The target is a DUF2520 domain-containing protein from Hymenobacter, or possibly one domain of it. Its binding site comprises an exposed strand edge, neighboring helices and several loops, including the N-terminal segment.

Target sequence: MRSRWSRSRVLAEAAFPAGALVVHTAGALPLDVFAPYANLRGGVLYPLQTFSPGRVIDWTTVPICVEAGTPADQQLVEQVARSLSNVVEVVATPQRQVIHVGAVFACNFTNHLLGIGHALLQEAGLPFALLEPLIQETVQKALAQPPFTVQTGPAVRHDTATLDRHRALLLEHPQWQQIYNQLTASIQAT

Starting binder, a 66-residue minibinder: QDYFEPLFEIERDSKGKIYVAMYDDKGNIKVKKMDKNGKLVLVEVKYKDDKVEVEDGDETITFPKL

Predicted starting complex, target first:
Amino acid sequence: MRSRWSRSRVLAEAAFPAGALVVHTAGALPLDVFAPYANLRGGVLYPLQTFSPGRVIDWTTVPICVEAGTPADQQLVEQVARSLSNVVEVVATPQRQVIHVGAVFACNFTNHLLGIGHALLQEAGLPFALLEPLIQETVQKALAQPPFTVQTGPAVRHDTATLDRHRALLLEHPQWQQIYNQLTASIQAT
Amino acid sequence: QDYFEPLFEIERDSKGKIYVAMYDDKGNIKVKKMDKNGKLVLVEVKYKDDKVEVEDGDETITFPKL
């Protein structure tokens, strides 16, 4: 089995010709990861999607954020991105990093909260499918209106009695109870 | 899930045709050429000792081999 190649290893060990345009796809990494390689031209092509084995993605709808060091290189990276998607945006590193954090909350953390809900219903002997219409309505409202303006539930109402009953139900899950408390506080401060 | 964050190189030949070489985390390389419709199409490559070659008409485009 061959050793795994990291991005840093490829940049250090590949004999790219002088003036090569080399592109990374990471949301979190800046364009200037290429700065130590003065003979290279750097670019970024960041698709806003998660990719899983066996799942087919319609690439034409995936937004792609692009960045490069010069207008000419930016045009070239854009042309490559447009070969994949109809939605291409020029986004500098600081803004792209903000997009990446936003995506972590909107997708990765959201999936974790769905997992907690799934586990709690399973412990109660109830099917997760009972939550499906509520989950769909929540996402649809959040896409149609600014999400903070449509927040519901006991946190925004300051319903202390309900909050205390929920915390008691989470005593066997101290990490999930901590998440519950932090989200309650964040909702109330927003 | 972002299993892999590929690194790739973009090159133009003398006629302005665009090639993209994509490197995976095992050191393999795939090369695609942009067609007349602006789509990337996988092309056959030849492996040499220190490089990967793509022949297109009378031109040879090369990329580093890992």

All structures are models, and the effect of each change on binding is computed rather than measured. Each candidate is made from, and compared with, the best design so far. Replacements always refer to the binder.

## Candidate 1

In V20I+P64L, both replacements fall in strands, where V20 rests on target V80 and P64 on target A15 and F16. Predicted binding is much weaker. The new residues keep those partners, but binder I10, Y23 and D25 lose packing on target V77, F16 and R4, respectively. Extra bulk may unsettle the fit, though neither replacement can be singled out.

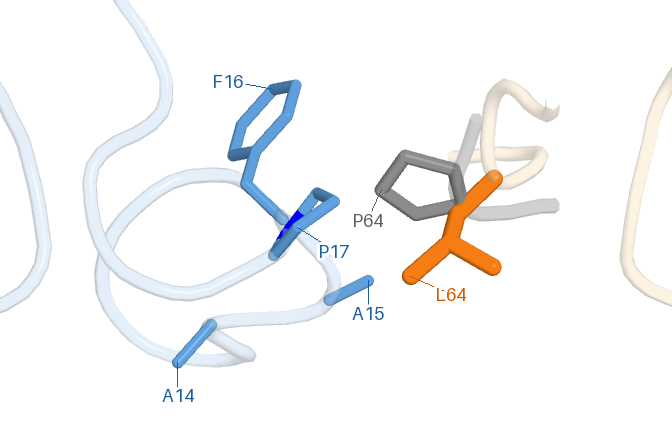
P64L beside target A14, A15, F16 and P17, with the old side chain gray, the new one orange and target residues blue. Only one of the repeated predictions is pictured each time, with dashes for its possible hydrogen bonds; the discussion ignores those that don't recur across predictions.

## Candidate 2

F8L alters the binder's first strand, where F8 forms a backbone hydrogen bond with target V23 and packs against target L45. Predicted affinity is higher, and this becomes the best design so far. L8 preserves the bond and packs on target V23 and T25 instead. A smaller hydrophobic side chain probably sits more easily between the paired strands and their surroundings.

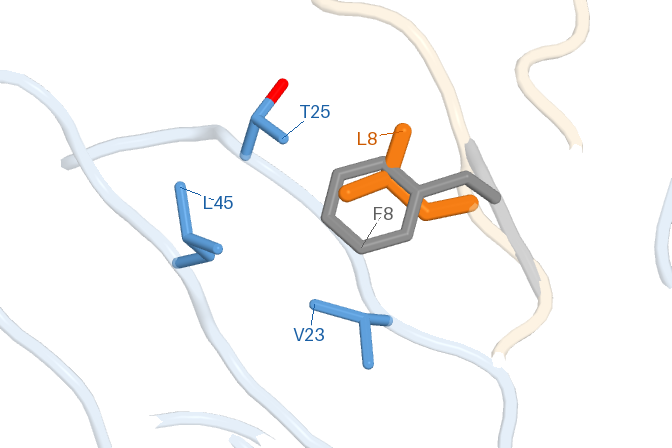
F8L with target V23, T25 and L45.

## Candidate 3

F4D+K30R+Y47F changes a loop residue that grazes target R7, along with K30 and Y47, which have no stable target contact. The combination is computed to be highly unfavorable. No reliable binding pose emerges, so contacts cannot explain the result; an effect on the binder's own fold is possible.

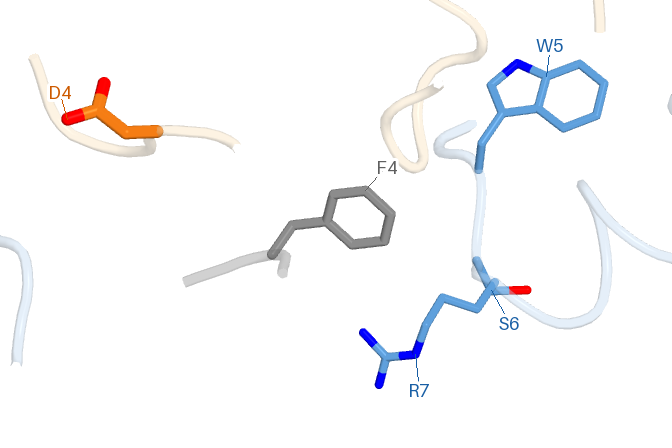
F4D near target W5, S6 and R7, with the variant superimposed on the earlier pose.

## Candidate 4

In D2Q+P6E+K26E, D2 has no steady partner, the backbone of P6 hydrogen-bonds to target T25, and K26 lies near the like charge of target R4. Predicted binding is essentially unchanged. E6 packs on target W5 and forms a salt bridge and backbone hydrogen bond with target R7, while E26 removes the repulsion. Binder L8 and L66 lose some packing, which may offset these gains.

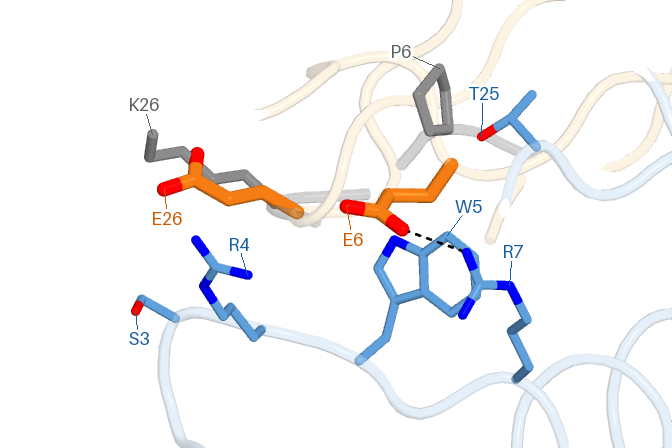
P6E and K26E with target S3, R4, W5, R7 and T25.

## Candidate 5

F4D+G38R+P64G replaces two residues that only brush target R7 and S83, respectively, and the proline lying on target A14, A15 and F16. Predicted affinity stays about level. G64 makes little contact, but binder T62 now packs on target P17 and binder K65 forms a backbone hydrogen bond with target A15, perhaps compensating. F4D is tolerated here, making it an unlikely sole cause of candidate 3's result.

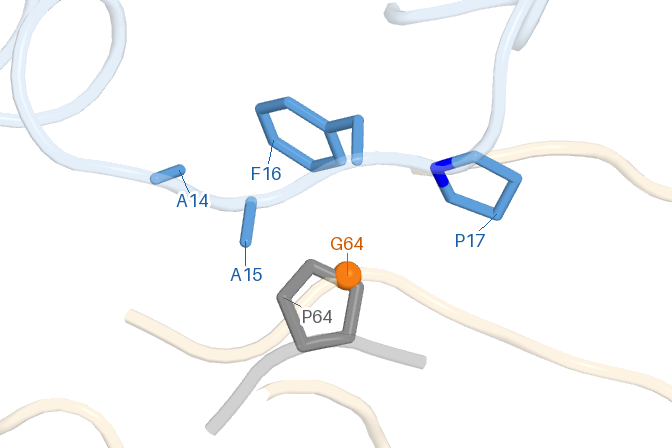
P64G beside target A14, A15, F16 and P17.

## Candidate 6

E5A+P6I+L7I rewrites the start of the first strand. E5 contacts target R7 and A26, P6 bonds to target T25, and L7 packs among target R7, V10, L11, V22 and H24. Predicted binding is weaker. The strand slips by three residues: A5 takes over the backbone bond to target V23, I6 meets target F16 and A20, and I7 pairs with target L21 and packs on target L76, V77 and V80. Losing proline while adding strand-favoring isoleucines may encourage this alternative register.

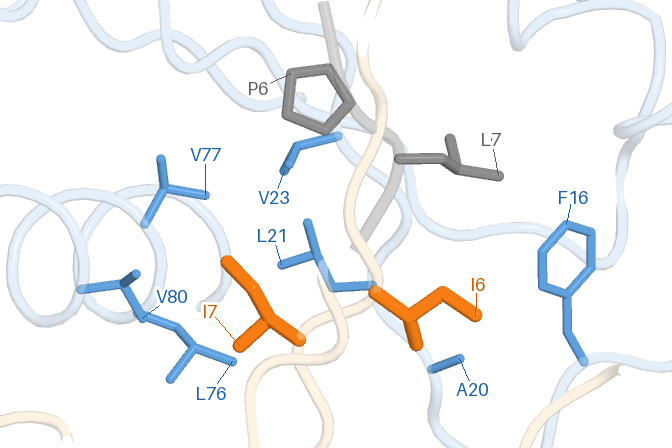
L7I and P6I with target F16, A20, L21, V23, L76, V77 and V80, the old binder superimposed on the new pose.

## Candidate 7

In K39N+P64I, the lysine makes marginal contact with target S83, and the proline covers target A14 to F16. Predicted affinity is far lower, and the model finds no dependable pose. Together with candidate 1, this suggests that position 64 accommodates large branched side chains poorly, although neither candidate isolates that replacement.

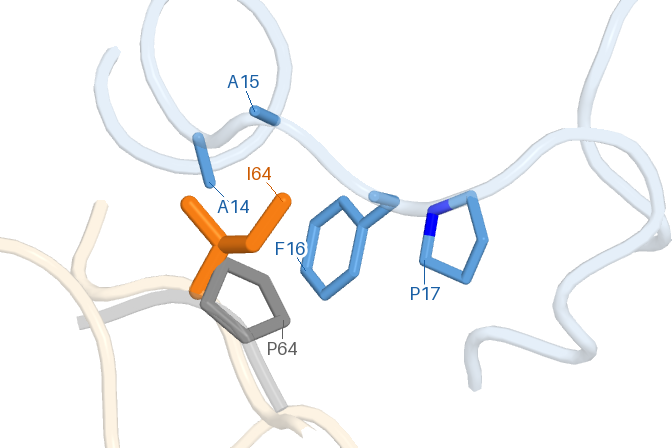
P64I near target A14, A15, F16 and P17, with the variant overlaid on the earlier pose.

## Candidate 8

E5M+E9V removes two acidic residues: E5, which bonds through its backbone to target R7 and packs on target A26, and E9, which lies against target F16 and A20. The pair is computed to be favorable and is carried forward. M5 makes a backbone hydrogen bond to target T25, V9 packs on target F16, and binder L7 gains target W5, although L7 and L8 give up other packing. Valine plausibly suits a strand and an aromatic neighbor better than glutamate does, but the credit cannot be divided.

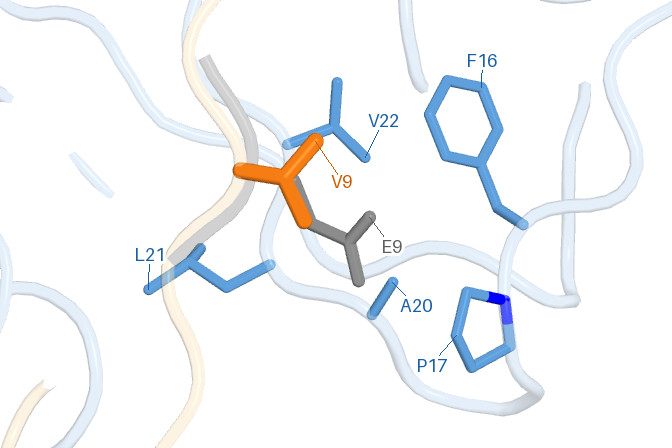
E9V with target F16, P17, A20, L21 and V22.

## Candidate 9

L8R+D25E changes the leucine paired with target V23 and a loop aspartate that lightly touches target W5. Predicted binding is markedly weaker. R8 retains the backbone bond and E25 grazes target R4 and W5, so the contacts reveal little. The likely cost is placing a charge in the largely hydrophobic surroundings of position 8.

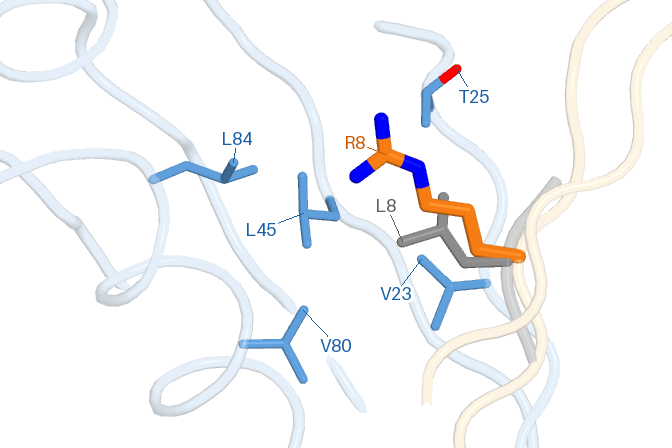
L8R with target V23, T25, L45, V80 and L84.

## Candidate 10

D25E+K39N involves residues in slight contact with target W5 and S83, respectively. The combination is computed to be roughly neutral. E25 gains a backbone hydrogen bond to target W5, and N39 remains peripheral. Tolerance of both points to L8R in candidate 9 and P64I in candidate 7 as the probable liabilities.

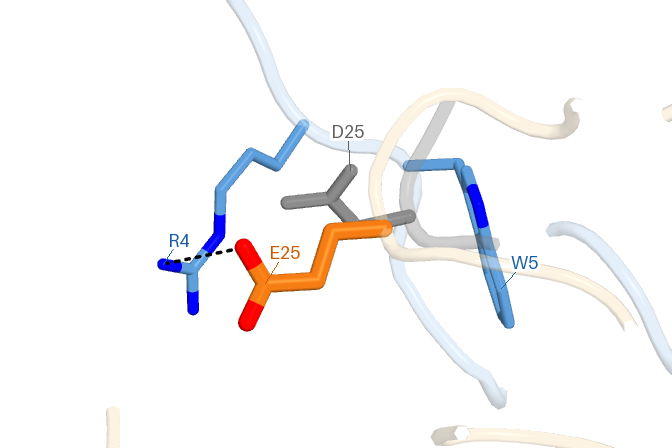
D25E beside target R4 and W5.

## Candidate 11

D2Q alone neutralizes a loop residue that skims target F51. Predicted affinity is much the same. Q2 finds no steady partner, consistent with a position that contributes little.

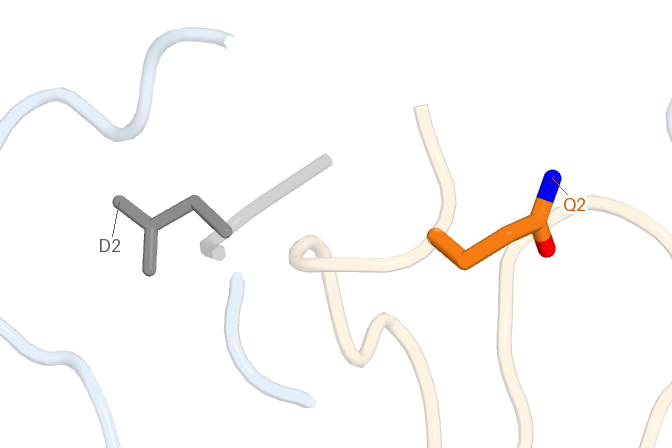
D2Q, with the old binder overlaid on the new pose and no target residue close enough to draw.

## Candidate 12

D2E+K39E lengthens that same residue and reverses the charge at the fringe of target S83. Again, predicted binding hardly moves. E2 has no lasting contact and E39 remains marginal, though binder M5 now reaches target W59. Charge seems unimportant at these two positions.

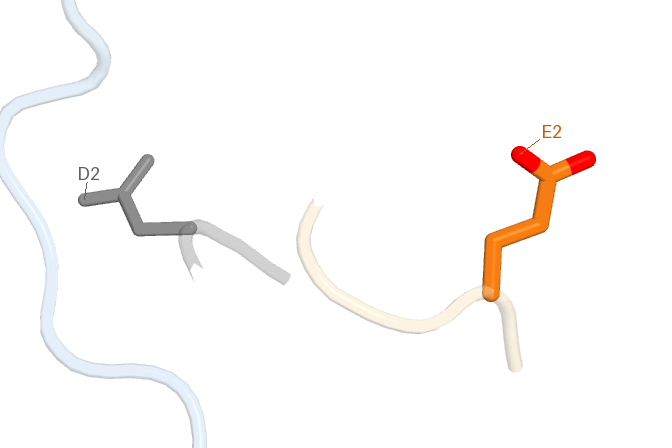
D2E, with the old binder superimposed on the new pose and no target residue near enough to show.

## Candidate 13

G27L adds a side chain to a strand position just touching target W5. Predicted affinity holds steady. L27 packs on that tryptophan, while binder L66 leaves it for target F16. One leucine apparently substitutes for another, with little net benefit.

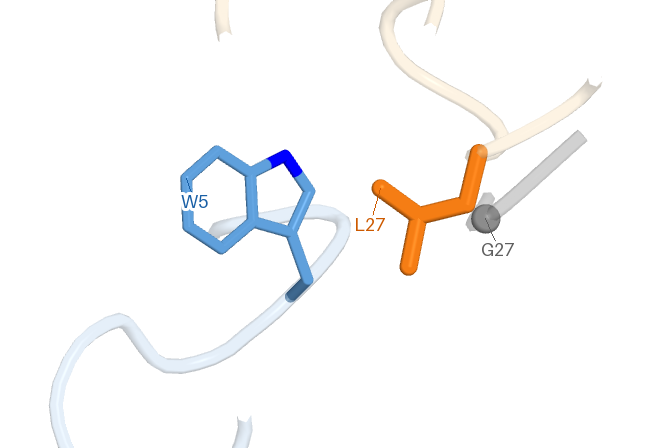
G27L beside target W5.

## Candidate 14

In D2Q+P6E+D25A, D2 and D25 brush target F51 and W5, respectively, while P6 packs on target W5 and bonds through its backbone to target R7. Predicted binding is stronger, and all three replacements are kept. E6 forms a salt bridge with target R4 and still packs on target W5. A25 packs on target R4 and makes backbone hydrogen bonds with target W5, and binder Y3 and M5 gain target F51 and W59.

Since D2Q alone is neutral, positions 6 and 25 probably account for the gain. P6E brings no net benefit in candidate 4, so it may depend on alanine letting the loop settle against the target's N-terminal segment.

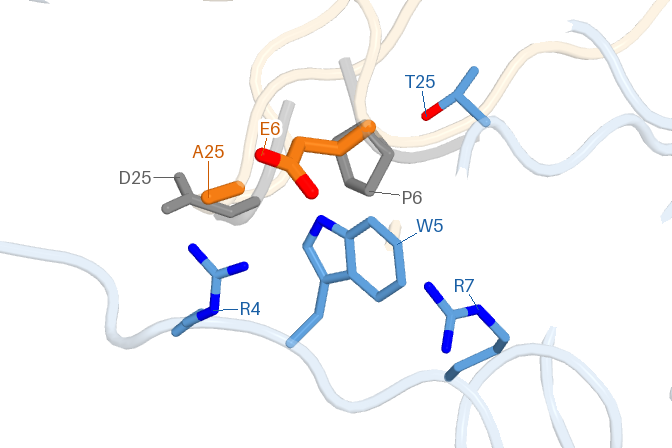
P6E and D25A with target R4, W5, R7 and T25.

## Candidate 15

L8F+L40F+L66N replaces three leucines: L8 is paired with target V23, L40 rests on target S83, and L66 packs on target W5 and V10. The set is computed to be strongly unfavorable. F8 spreads across target V23, T25, L45, V80 and L84, and F40 across target Q79, V80 and S83, but N66 scarcely reaches target V10. Binder L7 and I10 also lose packing on target W5 and V23. Crowding by the rings would agree with candidate 2, though losing the terminal hydrophobic contact may matter too.

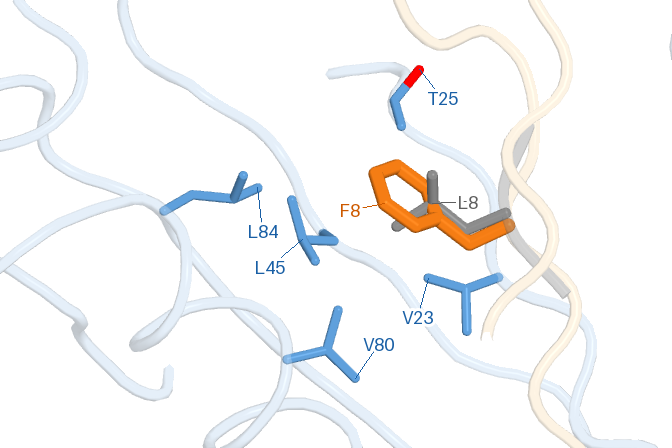
L8F with target V23, T25, L45, V80 and L84.

## What the target favors

The best design overall is candidate 14, which carries D2Q+E5M+P6E+F8L+E9V+D25A and has much higher predicted affinity than the start.

Final sequence: QQYFMELLVIERDSKGKIYVAMYDAKGNIKVKKMDKNGKLVLVEVKYKDDKVEVEDGDETITFPKL

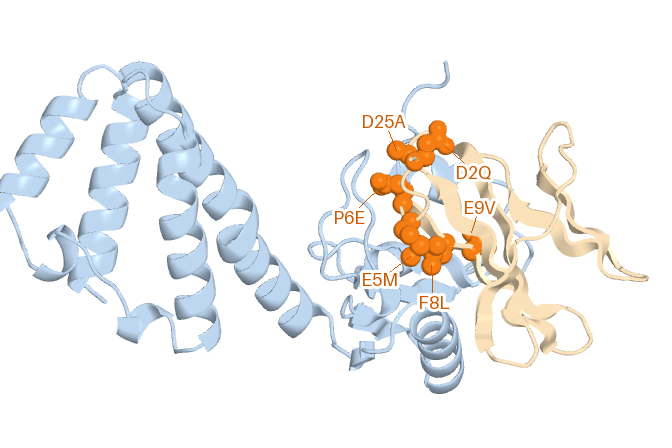
The final complex, with the target pale blue, the binder pale orange and side chains that differ from the start as orange spheres.

The predictions favor a binder strand that pairs through L8 and I10 with target V23 and L21. Position 8 does best with leucine, ahead of phenylalanine and apparently arginine, and valine at position 9 suits target F16. Binder I10, I18, V20, M34 and L40 provide hydrophobic cover for the target helix from L76 to S83, although only V20 and L40 are varied, each enlarged within an unfavorable combination.

Around target R4 and W5, the models favor an acidic residue at position 6 together with a small one at 25, with nonpolar packing from binder L7 and L66. Nearby, binder M5 meets target W59. Position 64 accepts proline or glycine beside target A14 to F16, while positions 2 and 39 tolerate varied polar residues. The predictions argue against bulky branched residues at 64, a charge or ring at 8, and changes that shift the strand's register. Additional contacts alone do not ensure stronger predicted binding.